The starting design is an antibody Fv that sits against the bacterial glycine cleavage system H protein, gripping it with loops from both VH and VL. All structures and binding effects described here are computed, and none has been measured.

Target: MKVLEGLKYSKEHEWVKVLEDNKVSVGITDFAQDELGDIVFVNLPAVGQEIKVGETLASLESVKSASDVYSPVSGKVVEVNEKLKNSPEIINDDPYGEGWIAVIELSDVSVLDTLMSAEEYKQFIGE

Starting design: VH: QVQLVQSGAEVKKPGASVKVSCKAFGYTFLLYDIHWVRQAPGQGLEWVGWIRIRRDKTNYAQKFQGRVTMTRDTSISTAYMELSRLRSDDTAVYYCARDGIILGLFGIWGQGTMVTVSS VL: DIQMTQSPSSVSASVGDRVTIACRASESIVKLLNWYQQRPGKAPQLLIYAASSLHSGVPSRFSGSGSGTDFTLTINSLQPEDFATYYCQQWAGMRVTFGGGTKLEIK

Predicted complex (target, then binder):
Amino acid sequence: MKVLEGLKYSKEHEWVKVLEDNKVSVGITDFAQDELGDIVFVNLPAVGQEIKVGETLASLESVKSASDVYSPVSGKVVEVNEKLKNSPEIINDDPYGEGWIAVIELSDVSVLDTLMSAEEYKQFIGE
Amino acid sequence: QVQLVQSGAEVKKPGASVKVSCKAFGYTFLLYDIHWVRQAPGQGLEWVGWIRIRRDKTNYAQKFQGRVTMTRDTSISTAYMELSRLRSDDTAVYYCARDGIILGLFGIWGQGTMVTVSS
Amino acid sequence: DIQMTQSPSSVSASVGDRVTIACRASESIVKLLNWYQQRPGKAPQLLIYAASSLHSGVPSRFSGSGSGTDFTLTINSLQPEDFATYYCQQWAGMRVTFGGGTKLEIK
């Protein structure tokens, strides 16, 4: 399983990429997309939505199952990846790049210090 | 106040089963996972397993596979651990503990439930 | 499963002493390591998470260090309420193991 350096990770298999001082993009890891299988549907959040850590950010449906994506951070959704509405398989093909789900403007940037590094996440998943 | 309140002490005979409850207060039960940890008298802590509350999925320590069942009832914010085919070395205090959302840490523990297995 | 070896199994010390407790993992767990205090007759309480981060409300005389396989809990200026058993706990590989514990006794 690929784990991209420089990102932050949760035990629910979400990644967080810092874009600006208080904005992050969020998606699911290569481990998570592999566990789910081929993704056929994504329910995206609404732009402007307030989200708290642990709340459902998005819903994914795959050929194997349905699964929620939980937000690893708190803040406001300021952008969503509209491409996923028609091409959900992007998450399988490029989970760390084009497979991003939402951009969140953080309410507290210190939350980033509570997330796992890539090295920690590798050990968490047994890599 | 966030707390986990467990059911009372149990005395069982070898071969029986026991079901311990763990009721959550003061937080959104669905957001956090529950672990079960036991401690035999005078001994250390031993992980039994966990249940993913929202996902309703379980992961048991190999030692307990086939004898333990973890369940939850989200309508009453309660987790359960059932241990079957009890033997004397299952005598222990059984704790439930709340996992963190982001990091694996046990910040909230129940008070413990003593299970005594004797003939 | 990752084995956690804790040493010493017990230690006697006086109030005001500095006490160090070691924990060794059988393979690298990076910083996926927590420390707990258990007072007699009570449930464990979280002291340290991520090897070195103090949990809320924990006195600053407690500190944790290490990464990879070798970890240390240090208590500076031991207080009477620190008489307890201490456990390390790892969560690598989506499984949990505890160290065997270190009983801290007051001389």

Residues are numbered sequentially along each chain, and those without a VH or VL label belong to the target. VH D33 and VH D99 form salt bridges with K11, while VH R52 and VH R55 pair with E12. CDR-H3 also packs against V53, P72, T114 and L115. The VL loops cover M116 and the helix bearing E119, E120, Q123 and F124. Each trial is compared with the baseline, the best design up to that point.

Trial 1 makes the replacement VL K31N in CDR-L1, where the lysine only grazes E120. The variant ranks lower and is set aside. It yields no reliable pose, so the cause is unclear.

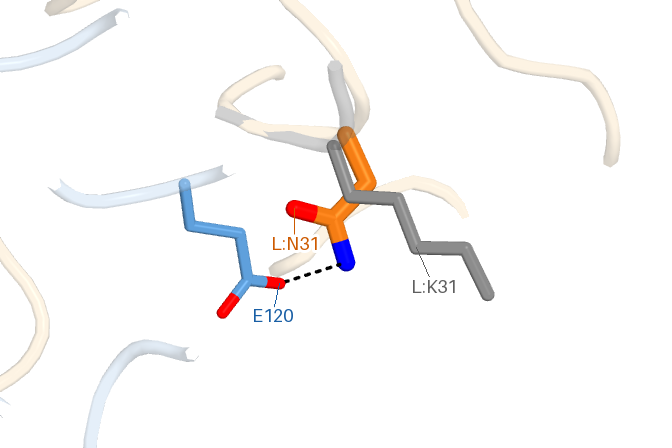
VL K31N beside E120, with the old side chain in gray, the new one in orange and the target in blue. These views use one predicted model apiece and draw its polar contacts as dashes; some don't hold up in repeat predictions, and the text doesn't count them.

Trial 2 combines VH L31T in CDR-H1 with VH R54K in CDR-H2. The leucine rests against target G54, and the arginine hydrogen-bonds to T56 and lies against Y70. Predicted affinity decreases, and the baseline stands. The pose is uncertain, and either replacement could be responsible.

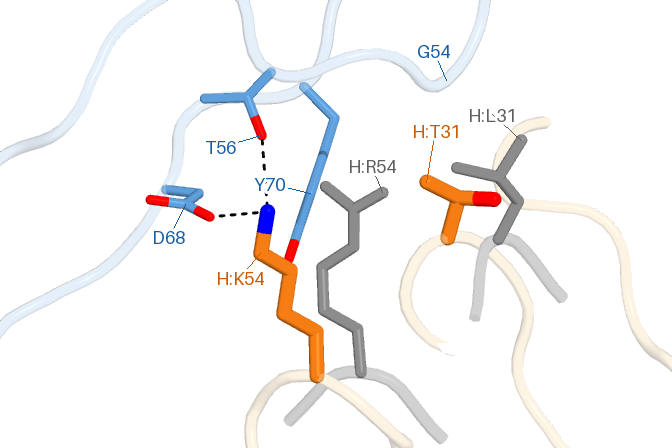
VH L31T and VH R54K with target G54, T56, D68 and Y70.

Trial 3 introduces VH I102V in CDR-H3. The isoleucine contacts V53, P72 and L115 and shares a backbone hydrogen bond with K11. The replacement is predicted to improve binding and is kept. Valine packs against S10 and L115, although this model lacks the backbone bond. Being one carbon smaller, it may fit the site more comfortably.

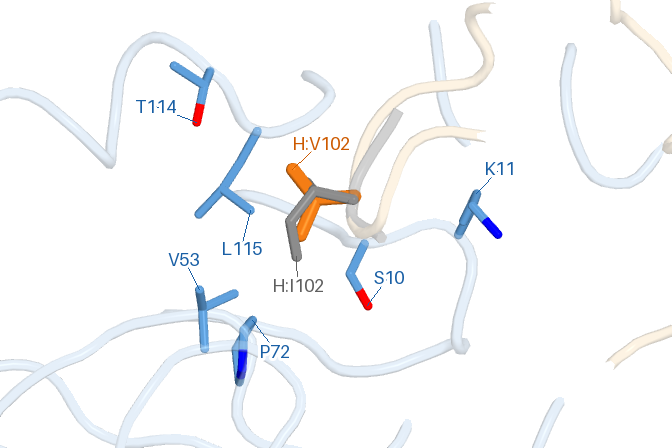
VH I102V among S10, K11, V53, P72 and L115.

Trial 4 tests VL W91H in CDR-L3, where tryptophan lies against M116 and F124. The variant is a far poorer predicted binder and is dropped. No dependable pose emerges, but a smaller, more polar ring would probably cover these hydrophobic residues less well.

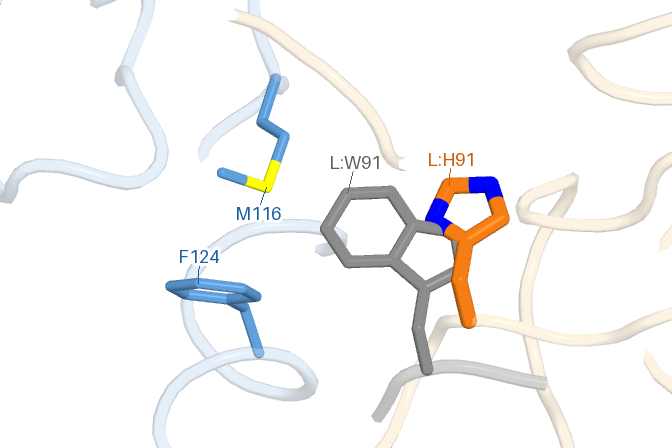
VL W91H beside M116 and F124.

Trial 5 makes VH G104I in CDR-H3, at a glycine in faint contact with K11. Predicted affinity increases greatly, and this becomes the baseline. Isoleucine only brushes K11 and F124, and the backbone hydrogen bond from VH G100 to K11 disappears, so the contacts do not explain the gain. One possibility is that the branched residue steadies the loop.

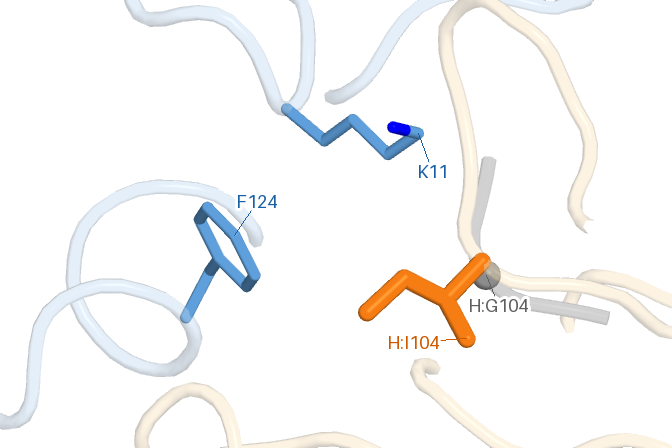
VH G104I near K11 and F124.

Trial 6 examines VL M94I in CDR-L3. In the baseline, methionine touches F31, F124 and I125, and its backbone hydrogen-bonds to that of F124. The variant ranks far lower, so methionine stays. Isoleucine retains both interactions with F124 but loses F31 and I125, while the VL S28 backbone gains a bond to Q123. The reach of an unbranched side chain seems important here.

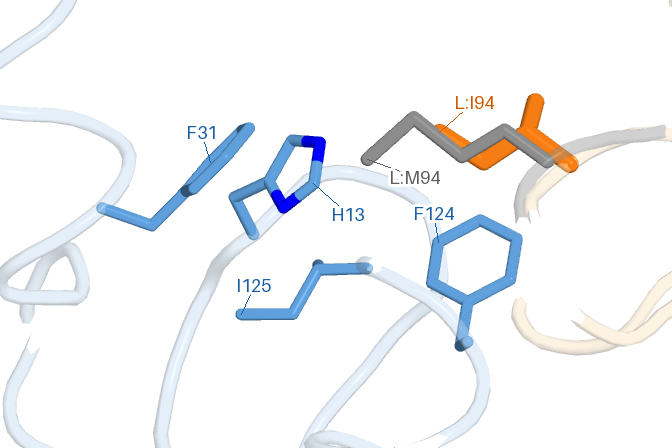
VL M94I with H13, F31, F124 and I125.

Trial 7 makes VH V102E. The valine now contacts S10, P72 and L115 and shows the backbone bond to K11. The replacement is predicted to impair binding and is discarded. Glutamate preserves that bond and the contacts with P72 and L115, but loses S10. A longer, charged side chain is probably costly beside these nonpolar residues.

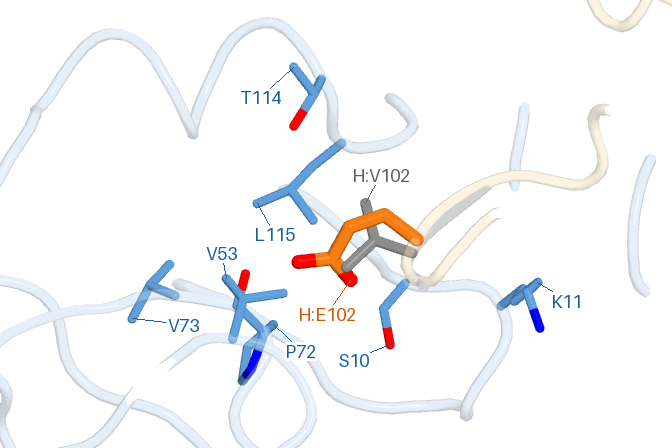
VH V102E among S10, K11, P72 and L115.

Trial 8 tests VH L103I in CDR-H3, where leucine leans on T114. The variant is predicted to bind better and is carried forward. Isoleucine makes only glancing contact with K11, T114 and M116, while VH R55 gains a hydrogen bond to the D68 backbone. The benefit may therefore be indirect.

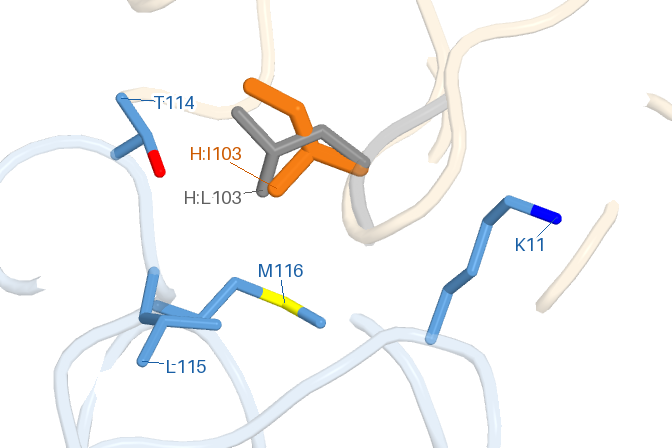
VH L103I near K11, T114, L115 and M116.

Trial 9 introduces VH V102T, replacing the valine that meets S10, P72 and L115 and bonds to the K11 backbone. Predicted affinity is essentially unchanged, and valine remains. Threonine reproduces all these contacts. Since the two have nearly the same shape, compact size may matter more here than strict hydrophobicity.

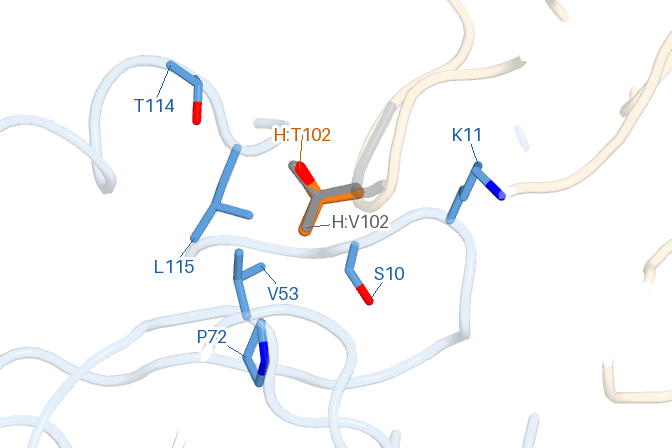
VH V102T among S10, K11, P72 and L115.

Trial 10 makes VL K31R at the lysine that grazes E120. The variant ranks about level with the baseline and is not adopted. Arginine packs against E120 and forms a salt bridge with it. The cost of stripping water from the two charges may offset their attraction.

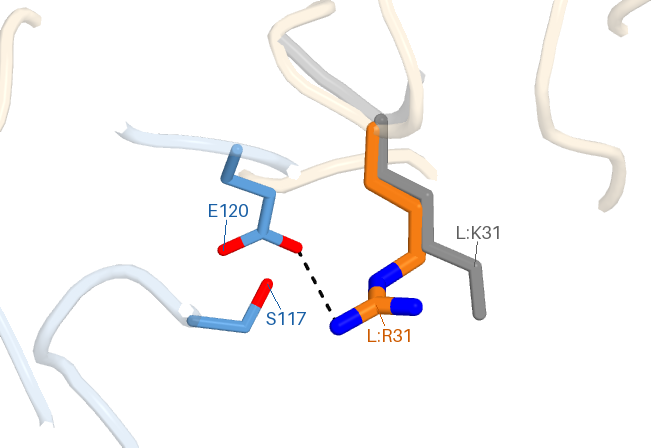
VL K31R beside S117 and E120.

Trial 11 pairs VH R52K in CDR-H2 with VL G93K in CDR-L3. The arginine forms a salt bridge with E12 near the like-charged K11, and the glycine hydrogen-bonds to the backbones of Q123 and F124. The result is a better predicted binder, and both replacements are kept. Each lysine repeats its predecessor's interactions, so the contacts leave the gain unexplained, and neither can be credited alone.

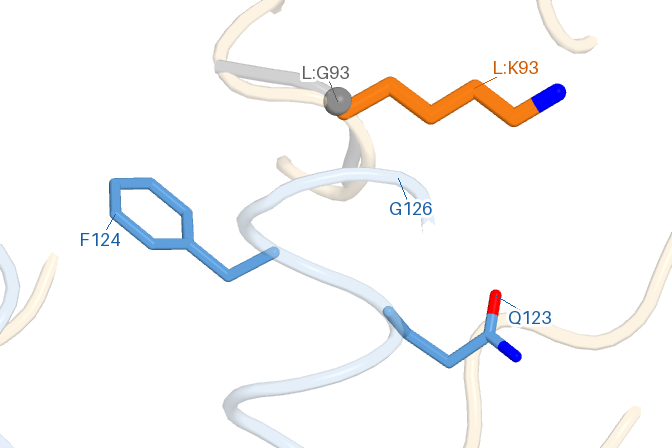
VL G93K with Q123, F124 and G126.

Trial 12 tests VL Y49I at a framework tyrosine that just reaches T114. Predicted binding stays about the same, and the baseline is retained. Isoleucine has no consistent contact with the target, suggesting that the original one contributes little.

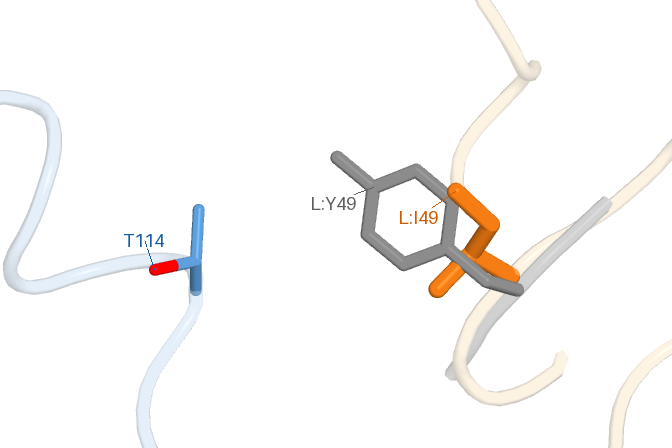
VL Y49I near T114.

Trial 13 makes VL L32G in CDR-L1, where leucine sits against M116, E120, Q123 and F124. Predicted affinity decreases sharply, so leucine stays. Glycine merely skims E120, and VL V30 loses its packing with Q123, although the VL K31 backbone gains a hydrogen bond to E120. Removing the side chain probably leaves a gap against the helix.

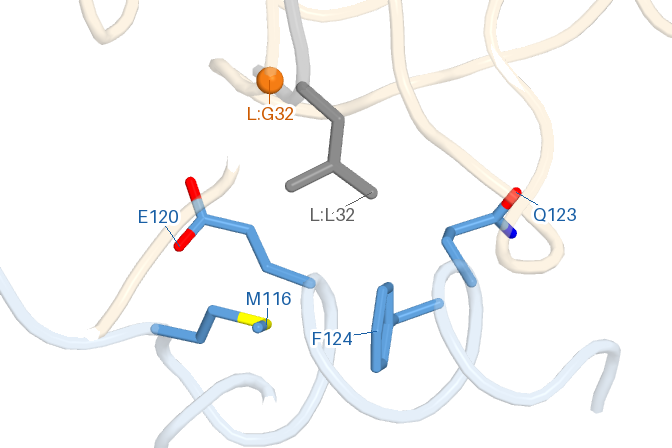
VL L32G with M116, E120, Q123 and F124.

Trial 14 combines VH I101D in CDR-H3 with VL L32Y. The isoleucine contacts V53, and the leucine contacts M116, E120, Q123 and F124. The variant is predicted to bind far worse and is rejected. Aspartate leaves V53 and scarcely reaches K11, while tyrosine keeps only E120 and Q123. The pose shifts, separating VH K52 from K11 and costing VH V102 its S10 contact and K11 backbone bond. Lost hydrophobic packing is a plausible cause, but the two effects cannot be separated.

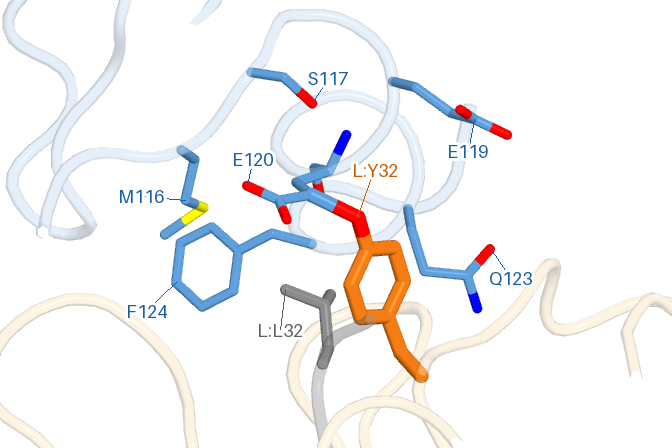
VL L32Y among M116, E119, E120, Q123 and F124.

The best design overall comes from trial 11 and ranks far higher than the start. It carries VH R52K, VH I102V, VH L103I, VH G104I and VL G93K, and its interface is predicted with confidence.

Final design: VH: QVQLVQSGAEVKKPGASVKVSCKAFGYTFLLYDIHWVRQAPGQGLEWVGWIKIRRDKTNYAQKFQGRVTMTRDTSISTAYMELSRLRSDDTAVYYCARDGIVIILFGIWGQGTMVTVSS VL: DIQMTQSPSSVSASVGDRVTIACRASESIVKLLNWYQQRPGKAPQLLIYAASSLHSGVPSRFSGSGSGTDFTLTINSLQPEDFATYYCQQWAKMRVTFGGGTKLEIK

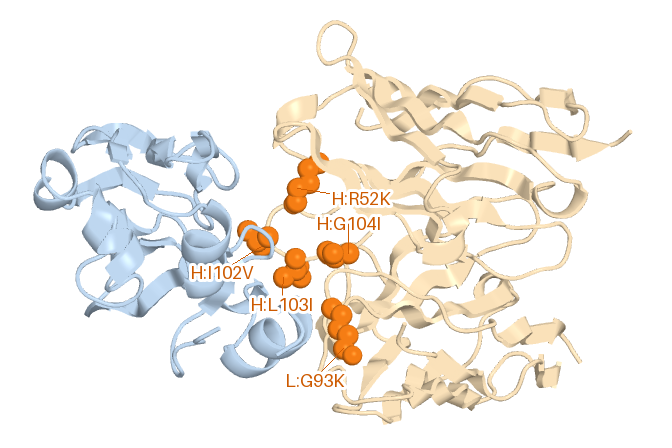
The whole final complex, with the target in pale blue, the binder in pale orange and side chains that differ from the start as orange spheres.

Against this target, the predictions favor hydrophobic cover for the patch around M116 and F124: a large aromatic at VL 91, leucine at VL 32 and a long, flexible methionine at VL 94. Backbone hydrogen bonds from VL 93 and VL 94 hold the end of the helix. On the VH side, the favored models keep acidic VH D33 and VH D99 at K11, and basic VH K52 and VH R55 at E12. In CDR-H3, they prefer compact valine or threonine at VH 102 and isoleucine at VH 103 and VH 104, although those isoleucines make little direct contact.

The predictions argue against trimming the three hydrophobic VL side chains, placing glutamate at VH 102 or placing asparagine at VL 31, where lysine and arginine serve about equally. They also disfavor VH L31T with VH R54K, and VH I101D with VL L32Y, though these are assessed only as pairs.